# Fitting a minibinder to a cupin surface

Near the end of the target's chain sits a glutamate that, in the starting model, is surrounded by all three helices of an 85-residue minibinder. The target is a cupin domain-containing protein from a Chloroflexota bacterium, possibly just one domain of it. Every structure and binding change described here comes from a prediction model, and none from a laboratory measurement.

Target sequence: MAEGELREIAVIKRDQVTQGESSGAMTRLGAISADSVGSEGLFMGVSRLPPGQRSSSHLHTNCESSLYVSAGRGRFLSGPRLDHIAPIEPGDFIFVPPNAPHAVANDGDVDLVLIVARTAQHELVEAYEPVPIG

Starting binder: SEEERRRRAVEASERLDRRLREQLERYLALARSRRGSGDPYIDRQIRYLEDMLEVLRERRELRRATGGRAAAEAFEELAENPNYI

Co-folded model of the target and the binder:
């Protein structure tokens, strides 16, 4: 992406957002990215977490992320002990700064669908072992 | 081997915590310099940063008390089941 290059407005249609490679139970799909539209920093995509699944406890070291709940419901765990528990439901927004420990759980009976935007093309993720709550 | 994996997980956890501590200490100093400004967000931020630093101390103690097992379990959970958001 050289200076002076013109970038065109692009509309990424719903059927163009194809299932990417996923591991574990979570599906992650990119819609707006360097690979799709040539964006420099902005990424936007969709993550789907099936019923009964949860994420590991982790943090991102390199970016800010925001999440929007488009379907389903669950719990978002945060704080240095992962003991701040917020219920989340469609219409909710979540901000995840870098280096903030968190986890998400889908305790419901439908997929939890999150629209993800972040300031990096790829998040750098590290495991975070929480201390027991004493 | 299990012992080697455990050692690597402890090293990764220690590196993470060293980086976090440095960042938290910088933010805490900045927040403390703004104490008394009348902004209730500053007092809340100071409490959060102080709690995070205490948790990092407790994490070090947990690593020692469990011989690195807690760190290894978290590392393996992420590696084997990369459900993260």

That glutamate is the target's E129. Nearby, the binder's second helix crosses target P80 and R81, while its tail reaches target H58, H60 and H102. Each step mutates the current lead, meaning the best binder so far.

## 1. R19L, L20K and E77D

What happens when two helices change at once? In the first helix, R19 forms a salt bridge with target E126 and L20 rests against target N99. In the third, E77 lies against target S56.

Predicted binding is sharply reduced, and the starting design stays. The model cannot place the variant reliably. Losing an ion pair while putting charge into a nonpolar contact may be responsible, but the effects cannot be separated.

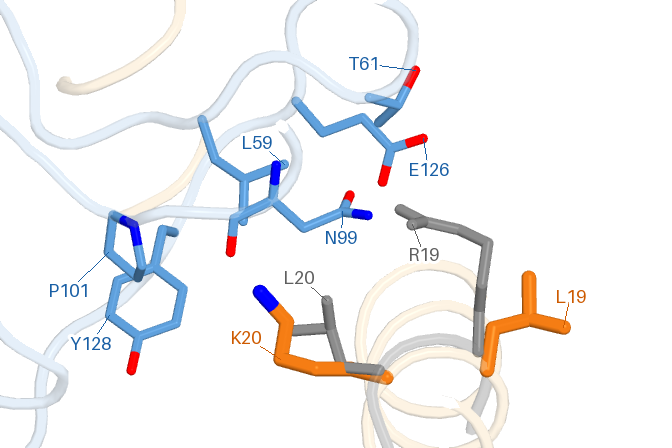
Binder mutations R19L and L20K, overlaid on the earlier pose near target L59, N99 and E126, with old side chains gray, new ones orange and target residues blue. In every panel, a dashed line is a polar contact in that particular model; some don't hold up in repeat predictions, and the text doesn't count them.

## 2. Y27R and E77D

How does E77D fare with a different partner? E77 touches target S56, while Y27, in the first helix, has no consistent contact with the target.

The pair is predicted to boost binding and becomes the current lead. D77 stays against target S56 and gains a salt bridge to target R54, perhaps because the shorter side chain positions its carboxylate better. R27 makes no lasting contact, though it could contribute indirectly.

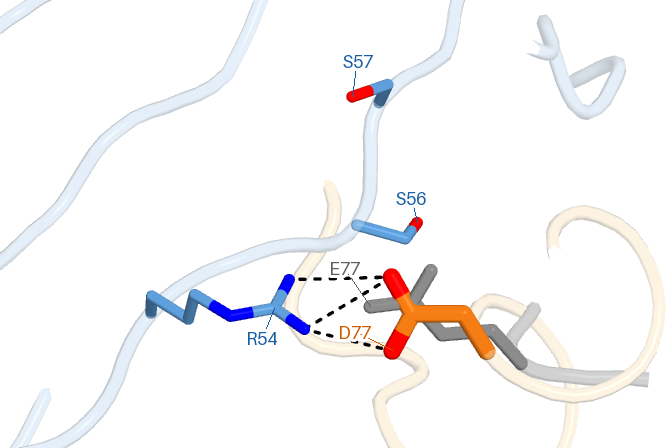
Binder mutation E77D beside target R54, S56 and S57.

## 3. M52F and N83H

What do two aromatic rings bring? M52, in the second helix, sits against target P80, P101 and Y128. In the tail, N83 hydrogen-bonds to the target backbone at A25, M26 and R54.

Predicted affinity rises substantially, and both mutations are carried forward. F52 keeps methionine's partners, and a flat, rigid ring plausibly suits prolines and tyrosine. H83 gives up the hydrogen bonds and lies against target M26, S55 and H58. Either mutation could account for the gain.

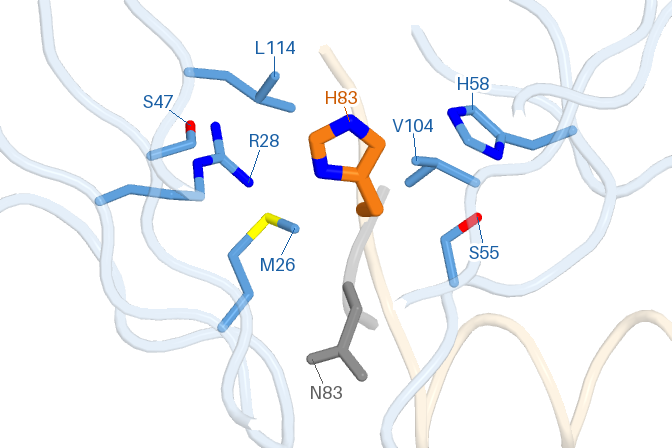
Binder mutation N83H among target M26, S55 and H58.

## 4. R59L and E80R

Can leucine stand in for arginine? R59, in the second helix, lies along target Y128, E129 and V131, engaging E129 through both a salt bridge and a hydrogen bond to its backbone. E80, in the third helix, only grazes target G24.

The pair is predicted to diminish binding greatly and is dropped. The binder's L59 keeps the same neighbors but can form neither polar bond, and S13 also loses its hydrogen bond to target E129. R80 stays peripheral, so the lost polar bonds seem the likelier cause.

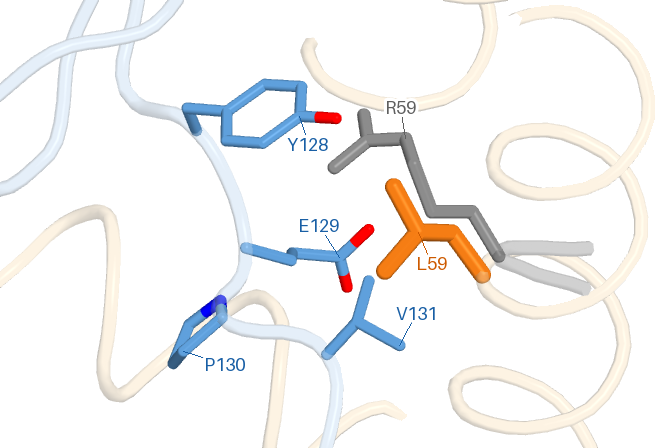
Binder mutation R59L beside target Y128, E129 and V131.

## 5. S13I, L20Q and D77Y

What follows from reshuffling polar and nonpolar side chains? S13, in the first helix, hydrogen-bonds to target E129, L20 touches target L59 and N99, and D77 pairs with target R54.

Predicted affinity falls steeply, leaving the lead unchanged. No trustworthy complex emerges. Isoleucine lacks serine's hydroxyl, glutamine is more polar than leucine and tyrosine lacks aspartate's charge, so all three are suspects.

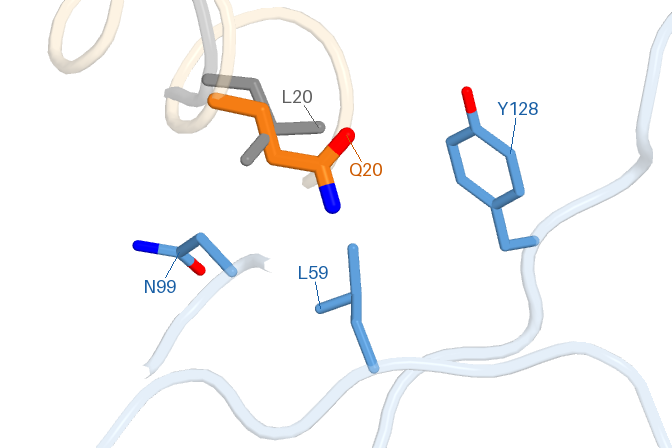
Binder mutation L20Q, overlaid on the earlier pose near target L59, N99 and Y128.

## 6. D51E, A71V and N81S

How much do modest substitutions matter? D51, in the second helix, forms a salt bridge with target R81. A71, in the third, brushes target E129, and N81, in the tail, skims target R54, S55 and S56.

The set is predicted to be very damaging and is discarded. E51 keeps the salt bridge but approaches the like-charged target D83, while V71 and S81 make only faint contact. Elsewhere, D77 loses its hold on target R54 and S56, which may explain part of the decline.

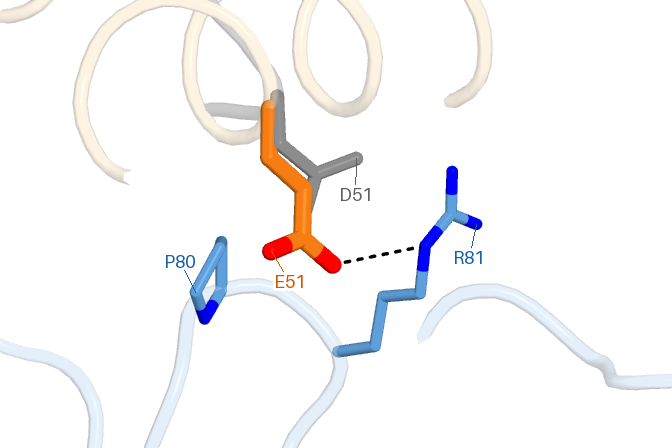
Binder mutation D51E beside target P80 and R81.

## 7. D51E, F75Y and Y84N

What does D51E do in other company? D51 pairs with target R81, F75 in the third helix just reaches target A127, and Y84 in the tail leans on target R28 and V125.

Predicted binding is improved, and this becomes the current lead. Y75's added hydroxyl hydrogen-bonds to target E126 while its ring settles against A127, a plausible source of the gain. N84 largely withdraws, and R19 loses its salt bridge to target E126. E51 behaves much as in step 6, so it is unlikely to explain that decline alone.

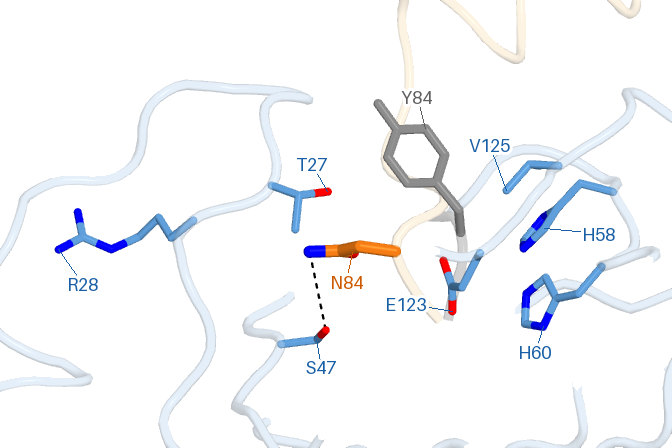
Binder mutation Y84N near target R28, E123 and V125.

## 8. F52W and R63L

How does the second helix respond to a larger ring and one less charge? F52 contacts target P80, P101 and Y128, and R63 forms a salt bridge with target E129.

Predicted affinity drops heavily, so neither mutation is kept. W52 retains the prolines but loses target Y128, and L63 hardly reaches target E129. The binder's Y48 and E51 also lose their contacts with target P80 and R81, suggesting that tryptophan's bulk may shift the helix.

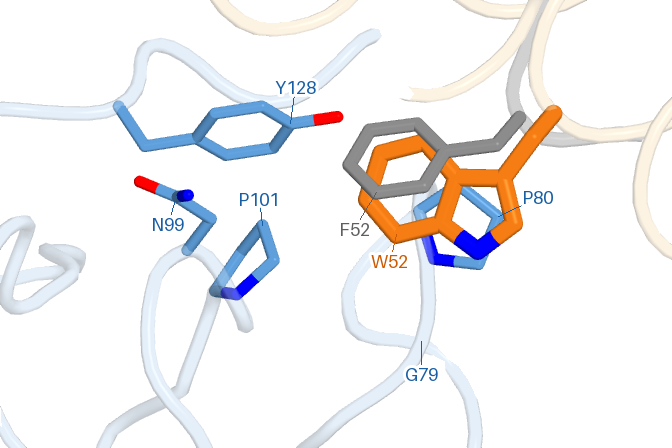
Binder mutation F52W beside target P80, P101 and Y128.

## 9. A74E and L78M

What do longer side chains do on the third helix? A74 sits against target E129, and L78 covers target S56, V125 and A127.

The pair is predicted to diminish binding severely and is set aside. M78 exchanges target S56 for E126. E74 hydrogen-bonds to the backbone of target E129, but that glutamate loses its salt bridge with R59 and its hydrogen bond with S13. An added acid probably disrupts the network around it.

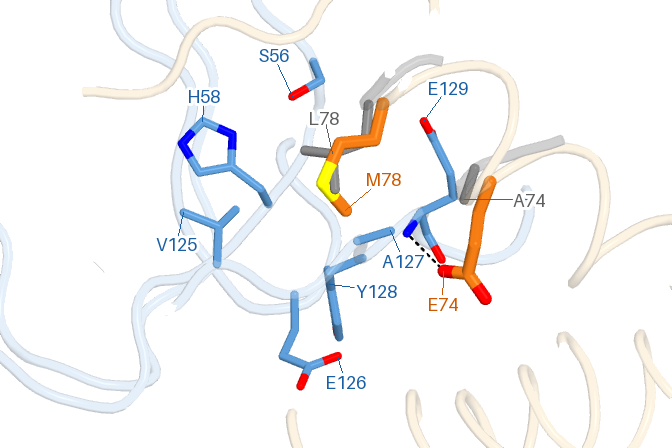
Binder mutations A74E and L78M along target V125, A127 and E129.

## 10. R59L and I85L

What if leucine goes into both the second helix and the tail? R59 bonds to target E129. The terminal I85 nestles against target V104 and L114, while its backbone hydrogen-bonds to target H60 and H102.

Predicted binding is greatly reduced, and the lead stands. The complex is too uncertain to interpret. Since R59L also featured in step 4's decline, this says little about I85L itself.

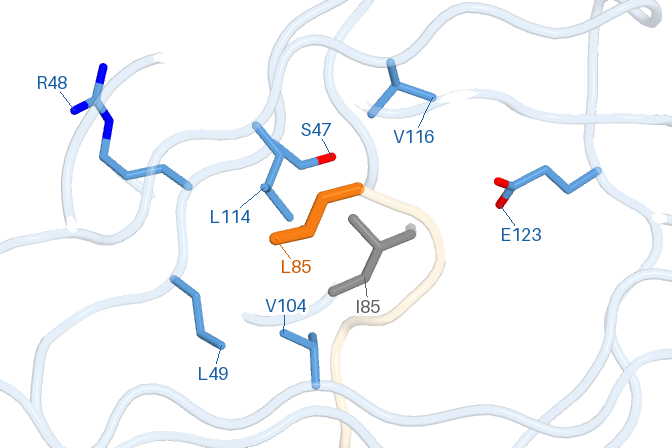
Binder mutation I85L, overlaid on the earlier pose near target V104, L114 and V116.

## 11. R59N and L78Q

Can neutral amides serve at these positions? R59 supplies positive charge to target E129, and L78 supplies nonpolar surface to target V125 and A127.

The combination is predicted to be highly damaging and is not retained. It yields no dependable binding arrangement. Asparagine can donate hydrogen bonds but lacks arginine's reach and charge, and glutamine is probably a poorer match for valine and alanine.

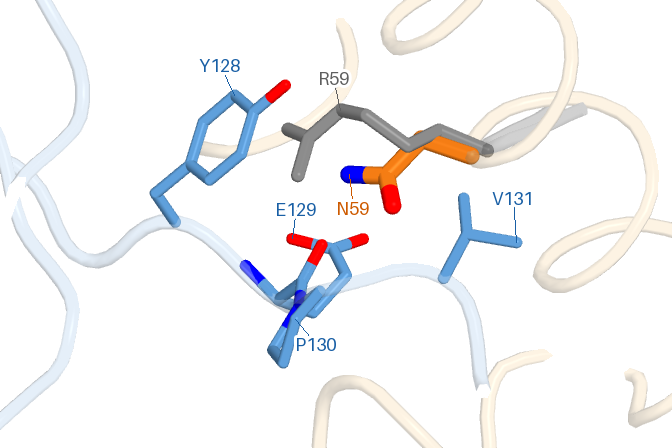
Binder mutation R59N, overlaid on the earlier pose beside target Y128, E129 and V131.

## 12. Y48L and R59F

What if the second helix loses one ring and gains another? Y48 rests on target P80, while R59 runs alongside target Y128 and bonds to E129.

Predicted affinity falls a long way, and the lead is unchanged. The model finds no convincing fit. Phenylalanine could in principle meet the target's tyrosine, but it cannot satisfy the glutamate, and leucine may cover the proline less well.

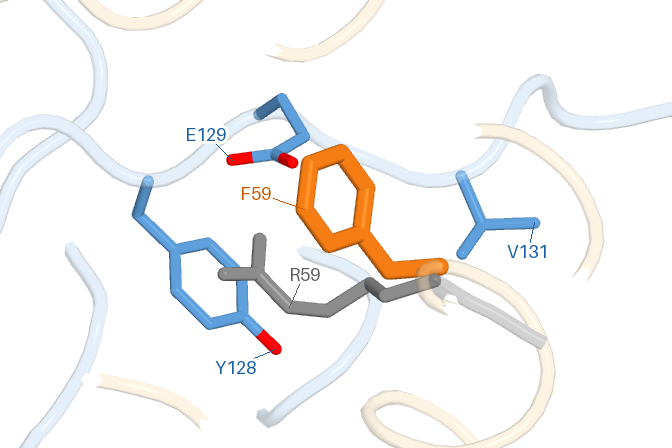
Binder mutation R59F, overlaid on the earlier pose beside target Y128, E129 and V131.

## 13. L20W and R59Y

How do large rings with hydrogen-bond donors fare? L20 touches target N99, and R59 engages both the side chain and backbone of target E129.

Predicted binding is again strongly reduced, and both mutations are dropped. The variant's placement is unreliable. A hydroxyl probably cannot replace a positive charge here, and tryptophan might also crowd the first helix's contact.

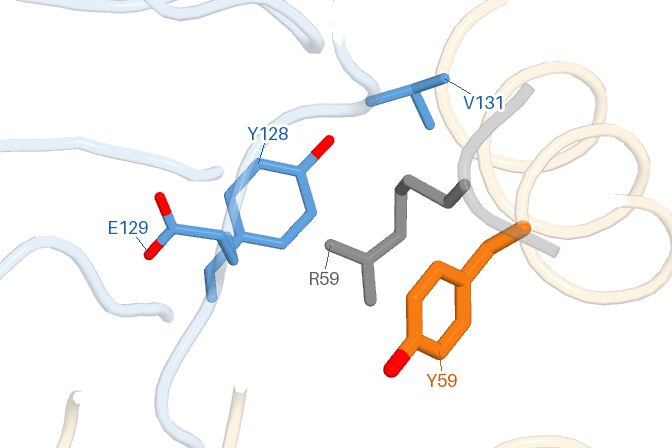
Binder mutation R59Y near target Y128, E129 and V131.

## 14. S13K and R59V

Can the positive charge move to another helix? S13 and R59 both bond to target E129, from the first and second helices respectively.

The swap is predicted to be deeply damaging and is discarded. With no credible complex to inspect, there is no evidence that lysine takes over. The geometry of the charge may matter as much as its presence.

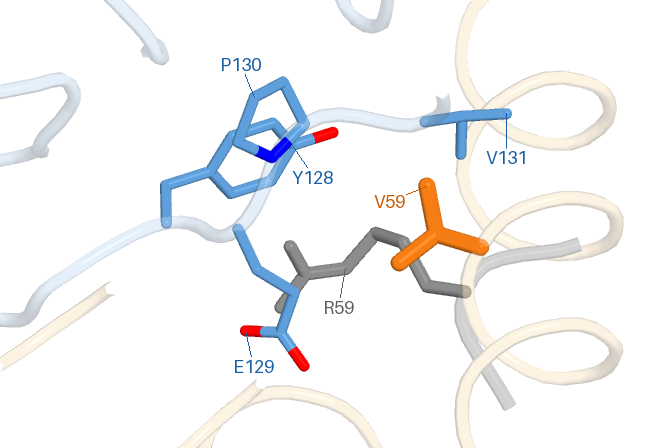
Binder mutation R59V, overlaid on the earlier pose beside target Y128, E129 and V131.

## 15. L16F, E51I and F52Y

What does extra nonpolar bulk do, together with a new hydroxyl? L16, in the first helix, touches target L59 and E126. E51 pairs with target R81 close to target D83, and F52 fills the patch at target P80, P101 and Y128.

Predicted affinity falls sharply, so the lead remains. The model cannot settle on how this variant sits. Isoleucine would remove a possible repulsion but also the salt bridge, and either enlarged side chain might fit poorly.

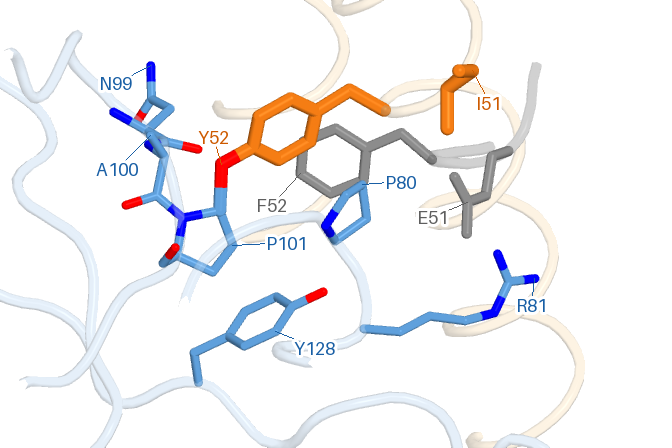
Binder mutations E51I and F52Y near target P80, R81, P101 and Y128.

## 16. A71D and H83D

Does charge matter where contact is sparse? A71 only brushes target E129, and H83 has no persistent target contact in the current lead.

Predicted binding is reduced, though less drastically, and the pair is not kept. D71 makes no stable contact, while the binder's D83 lands near the like-charged target E123. S13 also loses its hydrogen bond to target E129. Repulsion from these target acids is a plausible cause.

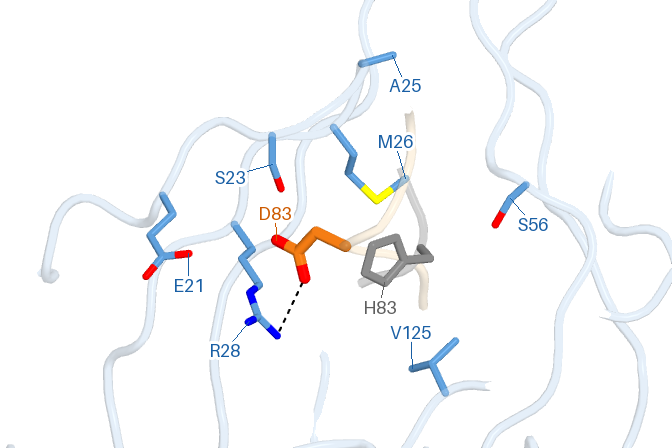
Binder mutation H83D near target E21, M26, R28 and V125.

## What the target wants

The best design comes from step 7 and carries Y27R, D51E, M52F, F75Y, E77D, N83H and Y84N. It has a confidently modelled interface and is predicted to bind far better than the start.

Final binder: SEEERRRRAVEASERLDRRLREQLERRLALARSRRGSGDPYIDRQIRYLEEFLEVLRERRELRRATGGRAAAEAYEDLAENPHNI

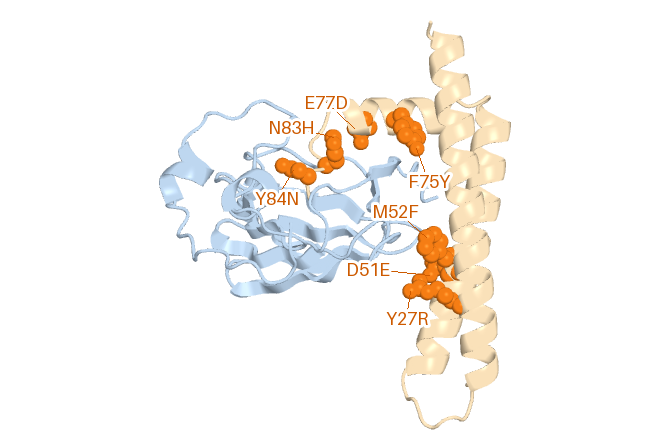
The final complex, with the target pale blue, the binder pale orange and side chains that differ from the start as orange spheres.

The predictions favor surrounding target E129 with arginines at binder positions 59 and 63, a small hydrogen-bond donor at 13 and alanine at 74. Every variant lacking R59 loses heavily in predicted affinity, although each also carries a second mutation.

They also favor phenylalanine at binder position 52 against target P80, P101 and Y128, and leucines at 16, 20 and 78 for nonpolar contact. Binder acids at 51 and 58 complement target R81, D77 complements target R54, and Y75 offers a hydroxyl to target E126. The terminal I85 fits against target V104 and L114, with its backbone bonded to the target's histidines.

The predictions argue against adding acids near target E129 or E123, enlarging the ring at binder position 52, and trading salt bridges for nonpolar bulk. Because mutations always come in groups, these single-position preferences remain inferences.